Substitutions in a 68-residue minibinder against an activator of Hsp90 ATPase homologue 1/2-like domain

The target is the activator of Hsp90 ATPase homologue 1/2-like C-terminal domain-containing protein from Cryobacterium.

Target sequence: MDVNSNLSPQRGRALGARSARSYTHGMERRQFSIEVAAPAAVVWSTMFDESTYRQWTSVFTPDSYFEGTWQPGTEIRFLGSSPEGAGSGMTGVFGVITDHRPYEFVAIEYQGQIVNDADDISSPEAQQLIGARESYTFVQNDGSTTVTIDVDTADNYDQILSELWPKGLAKLKELAEAAVARRQPDQP

Starting binder: MDEEKLKKFLKKNKKFLKDFAKYFEKEFPGFNLSDSDNLLDYLPLLFIAKRYFPKEYKKFREEFEKKQ

A model of the two together, with the target as the first chain:
């Protein structure tokens, strides 16, 4: 049986059919992993529920959040303006959920940026991020789950991601393991 | 994307990109971008900033534009 492991980048369309996409030269997939002493369902809920999402991503920057449902074919938006603190519009990036397999896998393909509440898919800045991918893989073994993050990035930006993702994943681990210790109310 | 449009964008925004890269280098010791002669190396910084540091990006851009 095929297992969706840390080897499973989404089945993406080949970007080489559009020659202008040569600006993705030097993009490499970077991978970050952590083992969490919790079932995949708990780790998944901790990662994607809005309140815990804000907690584990706060190590990137305060006020990080998402808008979207994570369902296949729908948009996902990554934003950083506080709703109470922002007199100005939202800034961030957005993509489409290209694969969603509960408790196993989520994949994103980026499609544009958000500048002051407006979507931008056509500027040179927005065009350079089109097709970049980000995915999350969950593999459960007994009572533990290995979470693997795959992200596309340029070669010289690895240092930034290497300071962010391990910290975010460590916080995710803390939250998910605490949720197990509280015995999430599963129905009898 | 049209390579001519991209080159024009990079040239028009060269000062911002270099100043922002220096700002980021202070935050992340070991990251080194501002010495690069290839402006294409700066584009991923904009994505990184909007994905991971959108509030700081917005603050920096506002301060940069005040100095103009």
């Amino acid at each position: 049986m095929d297992v969706n492991s840390n080897l499973s980048p989404q089945r993406g369309r080949a970007l080489g059919a559009r020659s202008a996409r040569s600006y993705t030269h030097g993009m490499e997939r970077r991978q970050f992993s952590i083992e969490v002493a919790a079932p995949a369902a708990v780790v998944w809920s901790t990662m994607f529920d809005e309140s815990t999402y804000r907690q584990w991503t706060s190590v990137f920057t305060p006020d990080s959040y998402f808008e979207g449902t994570w369902q296949p074919g729908t948009e996902i938006r990554f934003l950083g303006s506080s709703p109470e603190g922002a007199g100005s519009g939202m800034t961030g990036v957005f993509g489409v959920i290209t694969d969603h397999r509960p408790y196993e896998f989520v994949a994103i393909e980026y499609q544009g940026q958000i500048v002051n509440d407006a979507d931008d898919i056509s500027s040179p800045e927005a065009q350079q991020l089109i097709g970049a991918r980000e995915s999350y893989t969950f593999v459960q073994n007994d009572g533990s789950t290995t979470v693997t993050i795959d992200v596309d990035t340029a070669d010289n930006y690895d240092q930034i991601l290497s300071e962010l993702w391990p910290k975010g994943l460590a916080k995710l681990k803390e939250l998910a393991e605490a949720a197990v210790a509280r015995r999430q109310p599963d129905q009898p | 994307m049209d390579e001519e449009k991209l080159k024009k964008f990079l040239k028009k925004n060269k000062k911002f990109l270099k100043d922002f890269a220096k700002y980021f280098e202070k935050e992340f010791p070991g990251f080194n971008l501002s010495d690069s002669d290839n402006l294409l190396d700066y584009l991923p910084l904009l994505f990184i900033a909007k994905r991971y540091f959108p509030k700081e990006y917005k603050k920096f851009r506002e301060e940069f534009e005040k100095k103009q």

No binding was measured; the structures and the effects described here are all the output of a structure prediction model.

The first mutant carries F28E, in the loop after binder helix 1, plus K50A, in helix 2. On this prediction, F28E + K50A would make binding much weaker, so the starting design remains the parent. In the parent, F28 lies against target I160 and E163, while K50 contacts target T91, G92 and Q113, hydrogen-bonds to Q113 and forms a salt bridge with E125. The mutant's interface is not placed reliably, so its new contacts cannot be read. Alanine has no charge to pair with E125, and glutamate at 28 would sit near the acidic E163; either could contribute, and the pair cannot be separated.

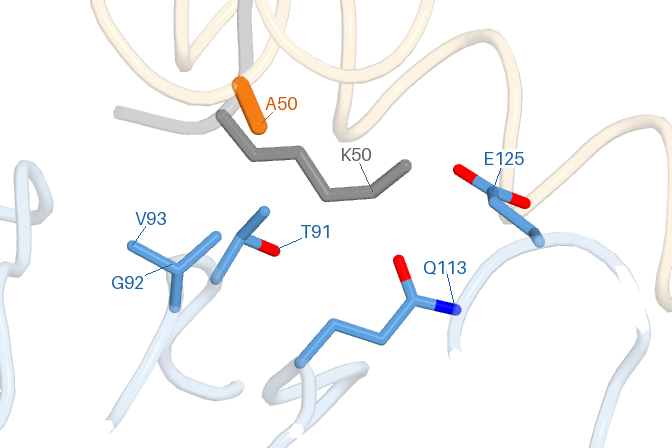
K50A in gray (old) and orange (new), laid onto the earlier design's pose, with target T91, G92, V93, Q113 and E125 in blue. Only one of the repeated predictions is pictured each time, with dashes for its possible hydrogen bonds; the text counts only contacts that most of the models share.

The next mutant combines M1V, at the binder's N-terminus, with L40E, in helix 2. The M1V + L40E variant of the binder is predicted to gain affinity, and it becomes the parent. M1 rests on target Y23, P124 and Q127, whereas V1 keeps only a slight touch on Q127. L40 grazes Y23, and E40 has no lasting target contact. The listed contacts shrink, so they do not explain the gain, and the two substitutions cannot be credited separately.

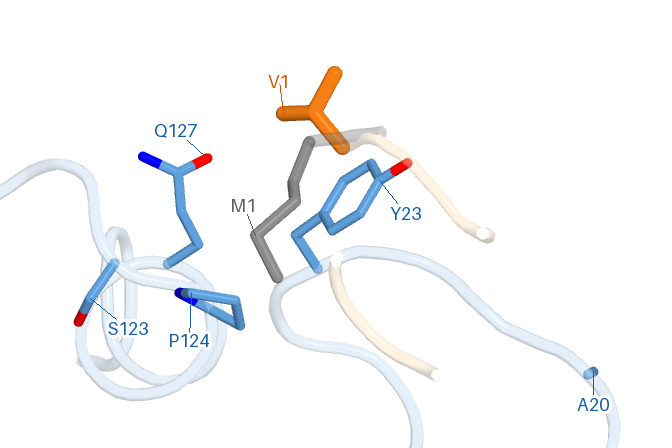
M1V, with target A20, Y23, S123, P124 and Q127.

F9L changes one residue in binder helix 1. The interaction made by the F9L variant is predicted to lose a great deal of strength against the parent, which is retained. F9 lies against target P124 and E125. With leucine there, the model no longer settles on a dependable arrangement. Leucine is also hydrophobic but lacks the aromatic ring, so the ring itself probably matters at this position.

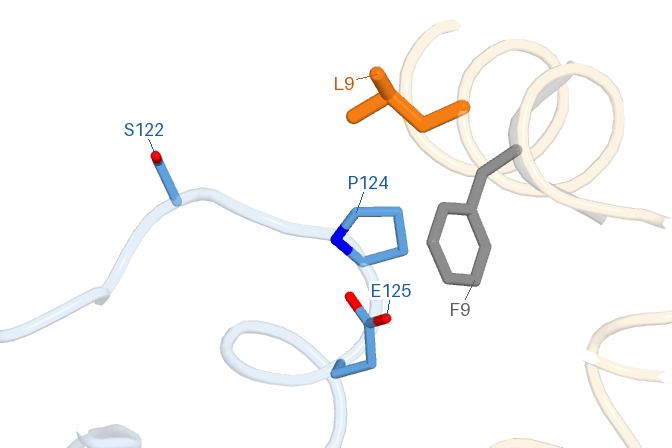
F9L, with target S122, P124 and E125.

G30Q, in the loop after helix 1, is combined with L43I, in helix 2. On this prediction, G30Q + L43I would make binding stronger, and the mutant is the new parent. G30 only brushes target Q159, and Q30 makes no stable contact. L43 contacts Q128 and hydrogen-bonds to it through its backbone; I43 gives up that bond but reaches E125 as well as Q128. Nearby, F31 gains E163 and loses Y157, L33 gains Q159 and I160, and F28 loses I160 and E163. The gain may reflect this resettling of the loop, but the trade is mixed and the credit stays shared.

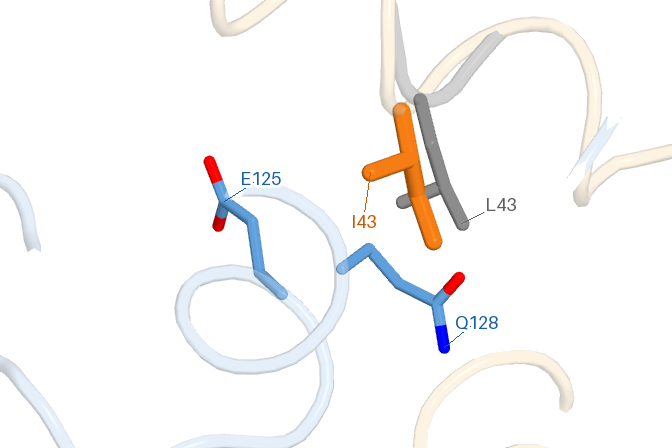
L43I, with target E125 and Q128.

K58Q lies in binder helix 3. The K58Q variant of the binder is predicted to keep its affinity, and the parent is unchanged. The K58 side chain hydrogen-bonds to the backbone of target S88; Q58 instead bonds to the backbone of G89 and to T91. L33 loses its contact with Q159. Both side chains are polar and can hydrogen-bond, which probably explains why one can stand in for the other.

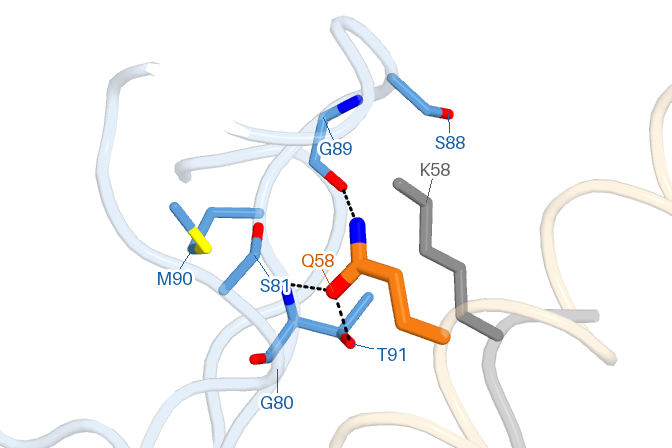
K58Q, with target G80, S81, S88, G89, M90 and T91.

K5E, in helix 1, is joined by F53P, in the short loop between helices 2 and 3. The interaction made by the K5E + F53P variant is predicted to lose much of its strength against the parent, which stays in place. K5 has only marginal contact with target S122 and P124, while F53 sits against I160 and L164. The model gives no trustworthy placement for the mutant. Proline lacks the aromatic ring of F53, so F53P is the likelier cause, though K5E also reverses a charge and was not tested apart.

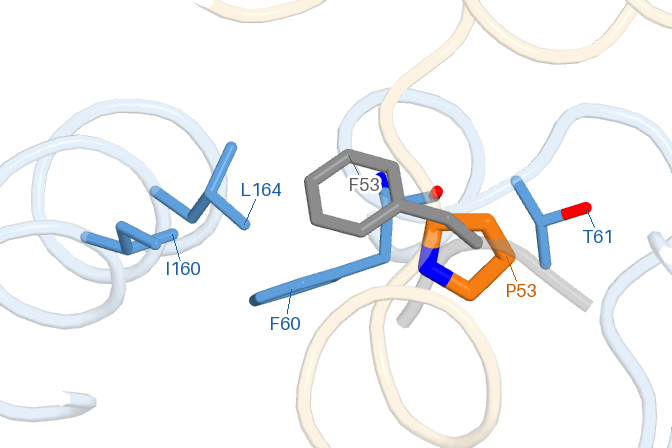
F53P, with target F60, T61, I160 and L164.

E56L is a single substitution in binder helix 3. On this prediction, E56L would make binding stronger, and L56 is carried forward in the new parent. E56 makes only slight contact with target T61, and L56 has no lasting contact at all. The changes are among its neighbors: the backbone of Y52 gains a hydrogen bond to T61, P54 gains S64 and K55 gains D63, while L33 loses Q159, I48 loses L161 and F53 loses I160. The benefit is therefore probably indirect, since leucine itself does not bind the target in the model.

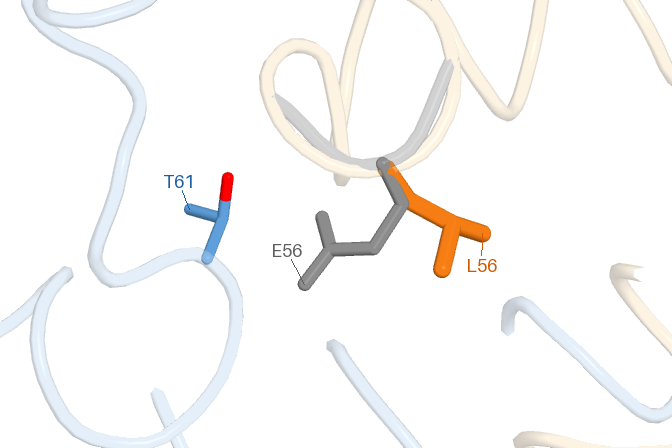
E56L, with target T61.

F31L, in the loop after helix 1, is paired with R61K, in helix 3. The F31L + R61K variant of the binder is predicted to lose affinity, so the parent is kept. F31 contacts target Q159, I160 and E163; L31 retains only I160. R61 and K61 both lie against V115. The smaller, non-aromatic leucine covers less of the target, which makes F31L the more likely source of the loss, although the pair was tested together.

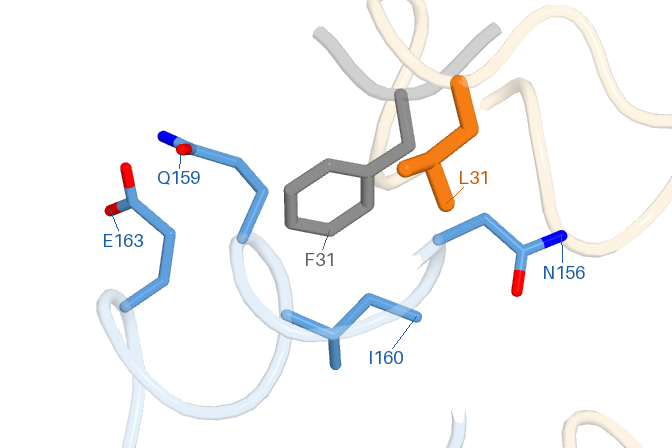
F31L, with target N156, Q159, I160 and E163.

V1M, which restores the starting residue at the N-terminus, is combined with K58Q in helix 3. The interaction made by the V1M + K58Q variant is predicted to keep the strength of the parent, which is not replaced. V1 touches target Q127, and M1 has no steady partner. K58 lies on G89 and bonds to the backbone of S88; Q58 stays on G89 and hydrogen-bonds to T91 and N116. The small contact lost at position 1 appears to cost little, and lysine and glutamine again look interchangeable at 58.

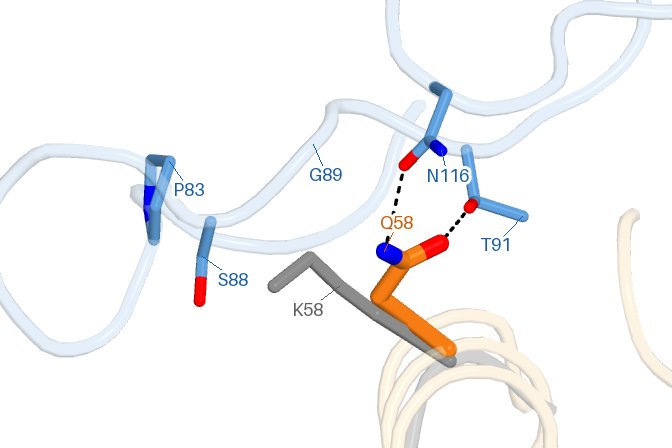
K58Q, with target P83, S88, G89, T91 and N116.

Y42M, in helix 2, is combined with F53W, in the loop that follows it. On this prediction, Y42M + F53W would make binding much weaker, and the parent stands. Y42 has a faint contact with target Y157, and F53 lies against L164. The mutant yields no reliable binding arrangement. Tryptophan is aromatic but larger than phenylalanine, so it may not fit the space F53 occupies; a contribution from Y42M cannot be excluded.

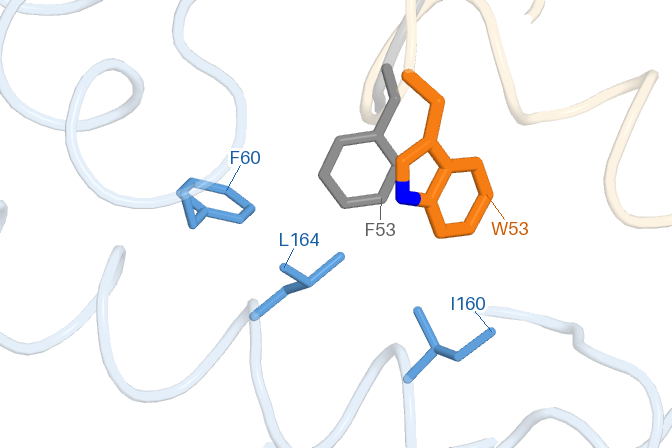
F53W, laid onto the earlier design's pose, with target F60, I160 and L164.

E62K reverses a charge in binder helix 3. The E62K variant of the binder is predicted to keep its affinity, and the parent does not change. E62 makes only passing contact with target S88, and K62 has no stable contact. With so little interaction to lose, even a reversed charge probably has little effect here.

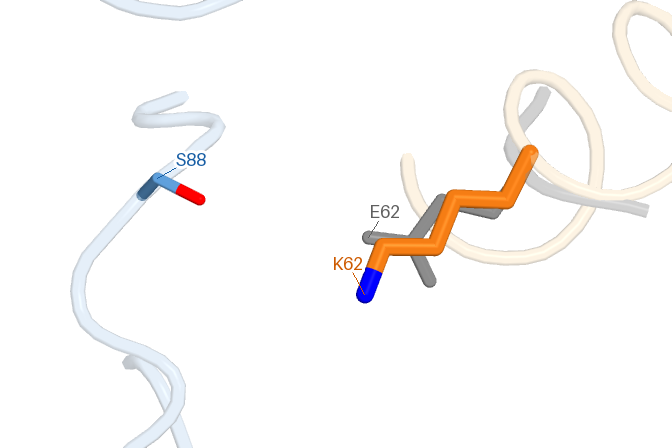
E62K, with target S88.

F9L returns, this time on a parent that also carries Q30, I43 and L56. The interaction made by the F9L variant is predicted to lose a great deal of strength against the parent, which is retained. F9 still rests on target P124 and E125, and replacing it again leaves the model without a dependable interface. Since F9L acts alone in both backgrounds, the loss can be assigned to this position, probably because leucine cannot replace the aromatic ring.

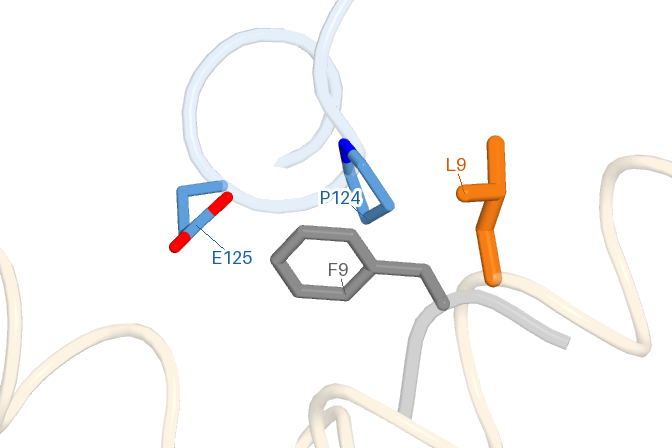
F9L, with target P124 and E125.

L33F, in the loop after helix 1, is tested with Y42F, in helix 2. On this prediction, L33F + Y42F would make binding weaker, so neither substitution is carried forward. L33 contacts target Y157, and F33 contacts Y157 and I160. Residue 42 grazes Y157 before and after the change. Elsewhere, P54 loses T91. The larger ring at 33 gains a contact without a predicted benefit, and the contacts do not clearly account for the loss.

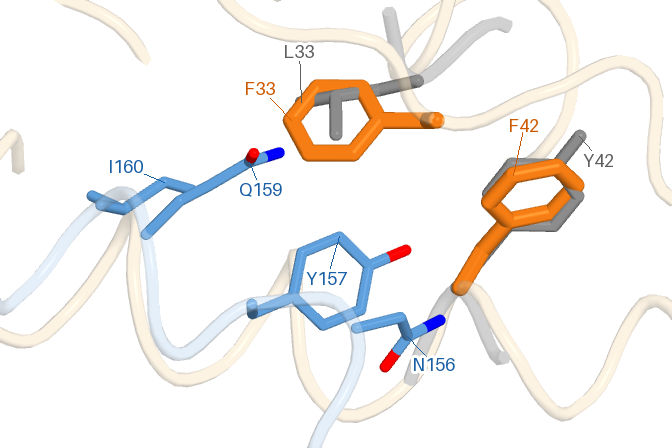
L33F and Y42F, with target N156, Y157, Q159 and I160.

K58Q is tested by itself on the current parent. The K58Q variant of the binder is predicted to keep its affinity, and K58 stays. Here the K58 side chain bonds to the backbone of target S88 and lies on G89, whereas Q58 has only light contact with G89 and T91. Losing the lysine's positive charge costs nothing detectable, probably because this side chain has no acidic partner on the target.

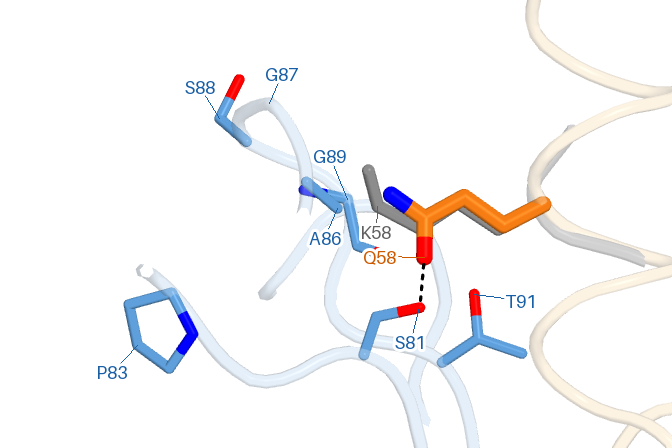
K58Q, with target S81, P83, A86, G87, S88, G89 and T91.

R51K, in helix 2, is joined by R61Q, in helix 3. The interaction made by the R51K + R61Q variant is predicted to lose strength against the parent, which is kept. R51 forms a salt bridge with target E134, hydrogen-bonds to Y110, contacts F78 and V93, and bonds to S64 through its backbone. K51 keeps the E134 and Y110 interactions and touches V93, but loses S64 and F78. Q61 makes weaker contact with V115 than R61 does. New hydrogen bonds from K58 to N116 and from E62 to S88 do not offset the change. Lysine preserves the charge but not all of arginine's contacts, a likely part of the loss, with R61Q possibly adding to it.

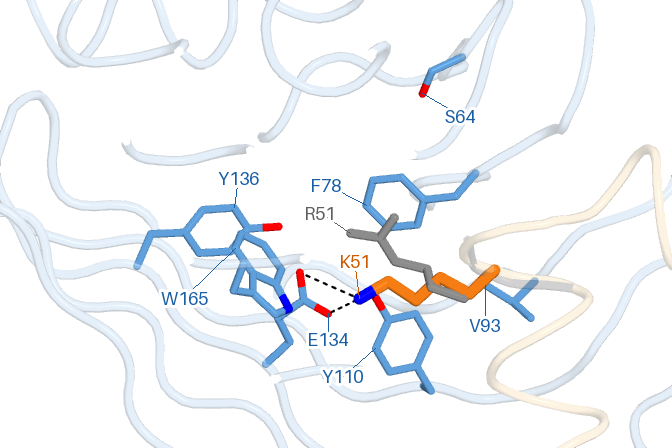
R51K, with target S64, F78, V93, Y110, E134, Y136 and W165.

R51I, in helix 2, is combined with E62A, in helix 3. On this prediction, R51I + E62A would make binding much weaker, and the parent remains. R51 has the E134, Y110, F78, V93 and S64 interactions described above, while E62 barely meets S88. The model finds no reliable position for the mutant. Isoleucine cannot form a salt bridge with E134, so R51I is the stronger suspect, particularly as E62K alone made no difference.

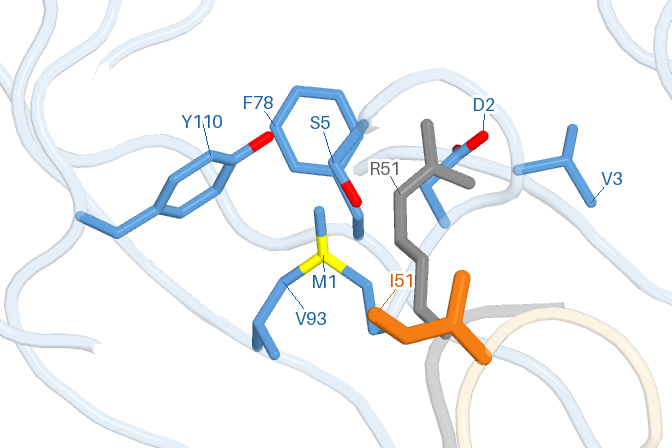
R51I, with target M1, D2, V3, S5, F78, V93 and Y110.

L45Y, in helix 2, is paired with P54Y, at the start of helix 3. The L45Y + P54Y variant of the binder is predicted to lose much of its affinity, and the parent is unchanged. L45 lies on target Y157, and P54 contacts S64, G80 and T91. No dependable arrangement emerges for the mutant. Tyrosine is bulkier than either original residue, so crowding is a plausible cause, but the result does not show which site is responsible.

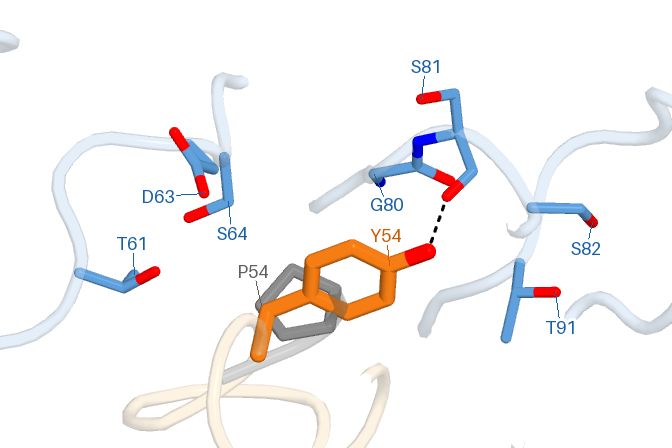
P54Y, with target T61, D63, S64, G80, S81, S82 and T91.

F31L, in the loop after helix 1, is combined with R51A, in helix 2. The interaction made by the F31L + R51A variant is predicted to lose a great deal of strength against the parent, which is retained. F31 contacts target Q159, I160 and E163, and R51 holds E134 and Y110. The mutant's interface is not reliably placed. Alanine removes both the charge and the reach of arginine, so R51A probably contributes heavily, with F31L perhaps adding to the loss.

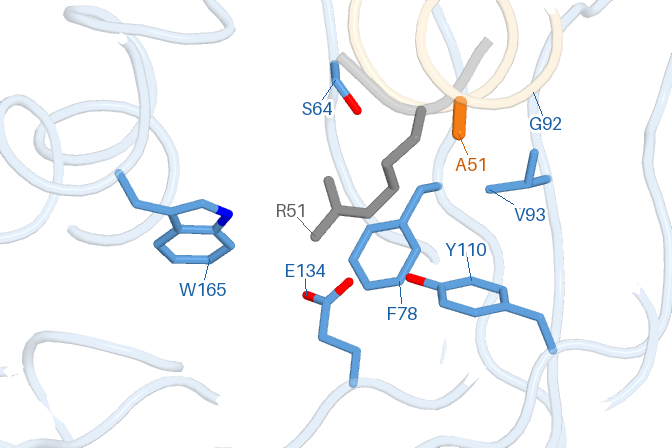
R51A, laid onto the earlier design's pose, with target S64, F78, G92, V93, Y110, E134 and W165.

The best design is therefore the parent that emerged from E56L. It carries M1V, G30Q, L40E, L43I and E56L, and is predicted to bind far more strongly than the starting design.

Final binder: VDEEKLKKFLKKNKKFLKDFAKYFEKEFPQFNLSDSDNLEDYIPLLFIAKRYFPKLYKKFREEFEKKQ

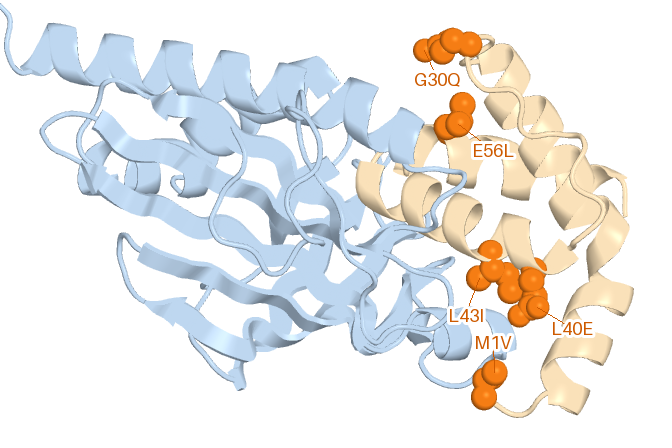
The whole final complex, with the target in pale blue, the binder in pale orange and the side chains that differ from the start as orange spheres.

Taken together, the predictions favor a binder that presents aromatic and aliphatic side chains to the target, with a few well-placed positive charges. Position 9 gives the clearest lesson: phenylalanine is favored against P124 and E125, and leucine fails there twice on its own. At position 51, arginine is favored beside E134, Y110, F78 and V93. Lysine comes with a smaller loss than isoleucine or alanine, though each was tested with a second substitution. Phenylalanine is also favored at 31, against Q159, I160 and E163, and at 53, against L164, with the same reservation. K50 pairs with E125 and is best kept, although its only test included F28E.

Y52, F47 and I48 also make extensive contacts, with the F60, L161 and W165 region, with V93, Y110 and L129, and with Y157 and I160, but they were never varied. The predictions advise against removing the charge at 51, placing proline or tryptophan at 53, or introducing tyrosine at 45 and 54 together. Positions 58 and 62 are more forgiving: K58Q and E62K are each neutral alone. Useful changes can also lie where direct contact is slight, as E56L shows, so a residue's own contacts are an incomplete guide to its predicted effect.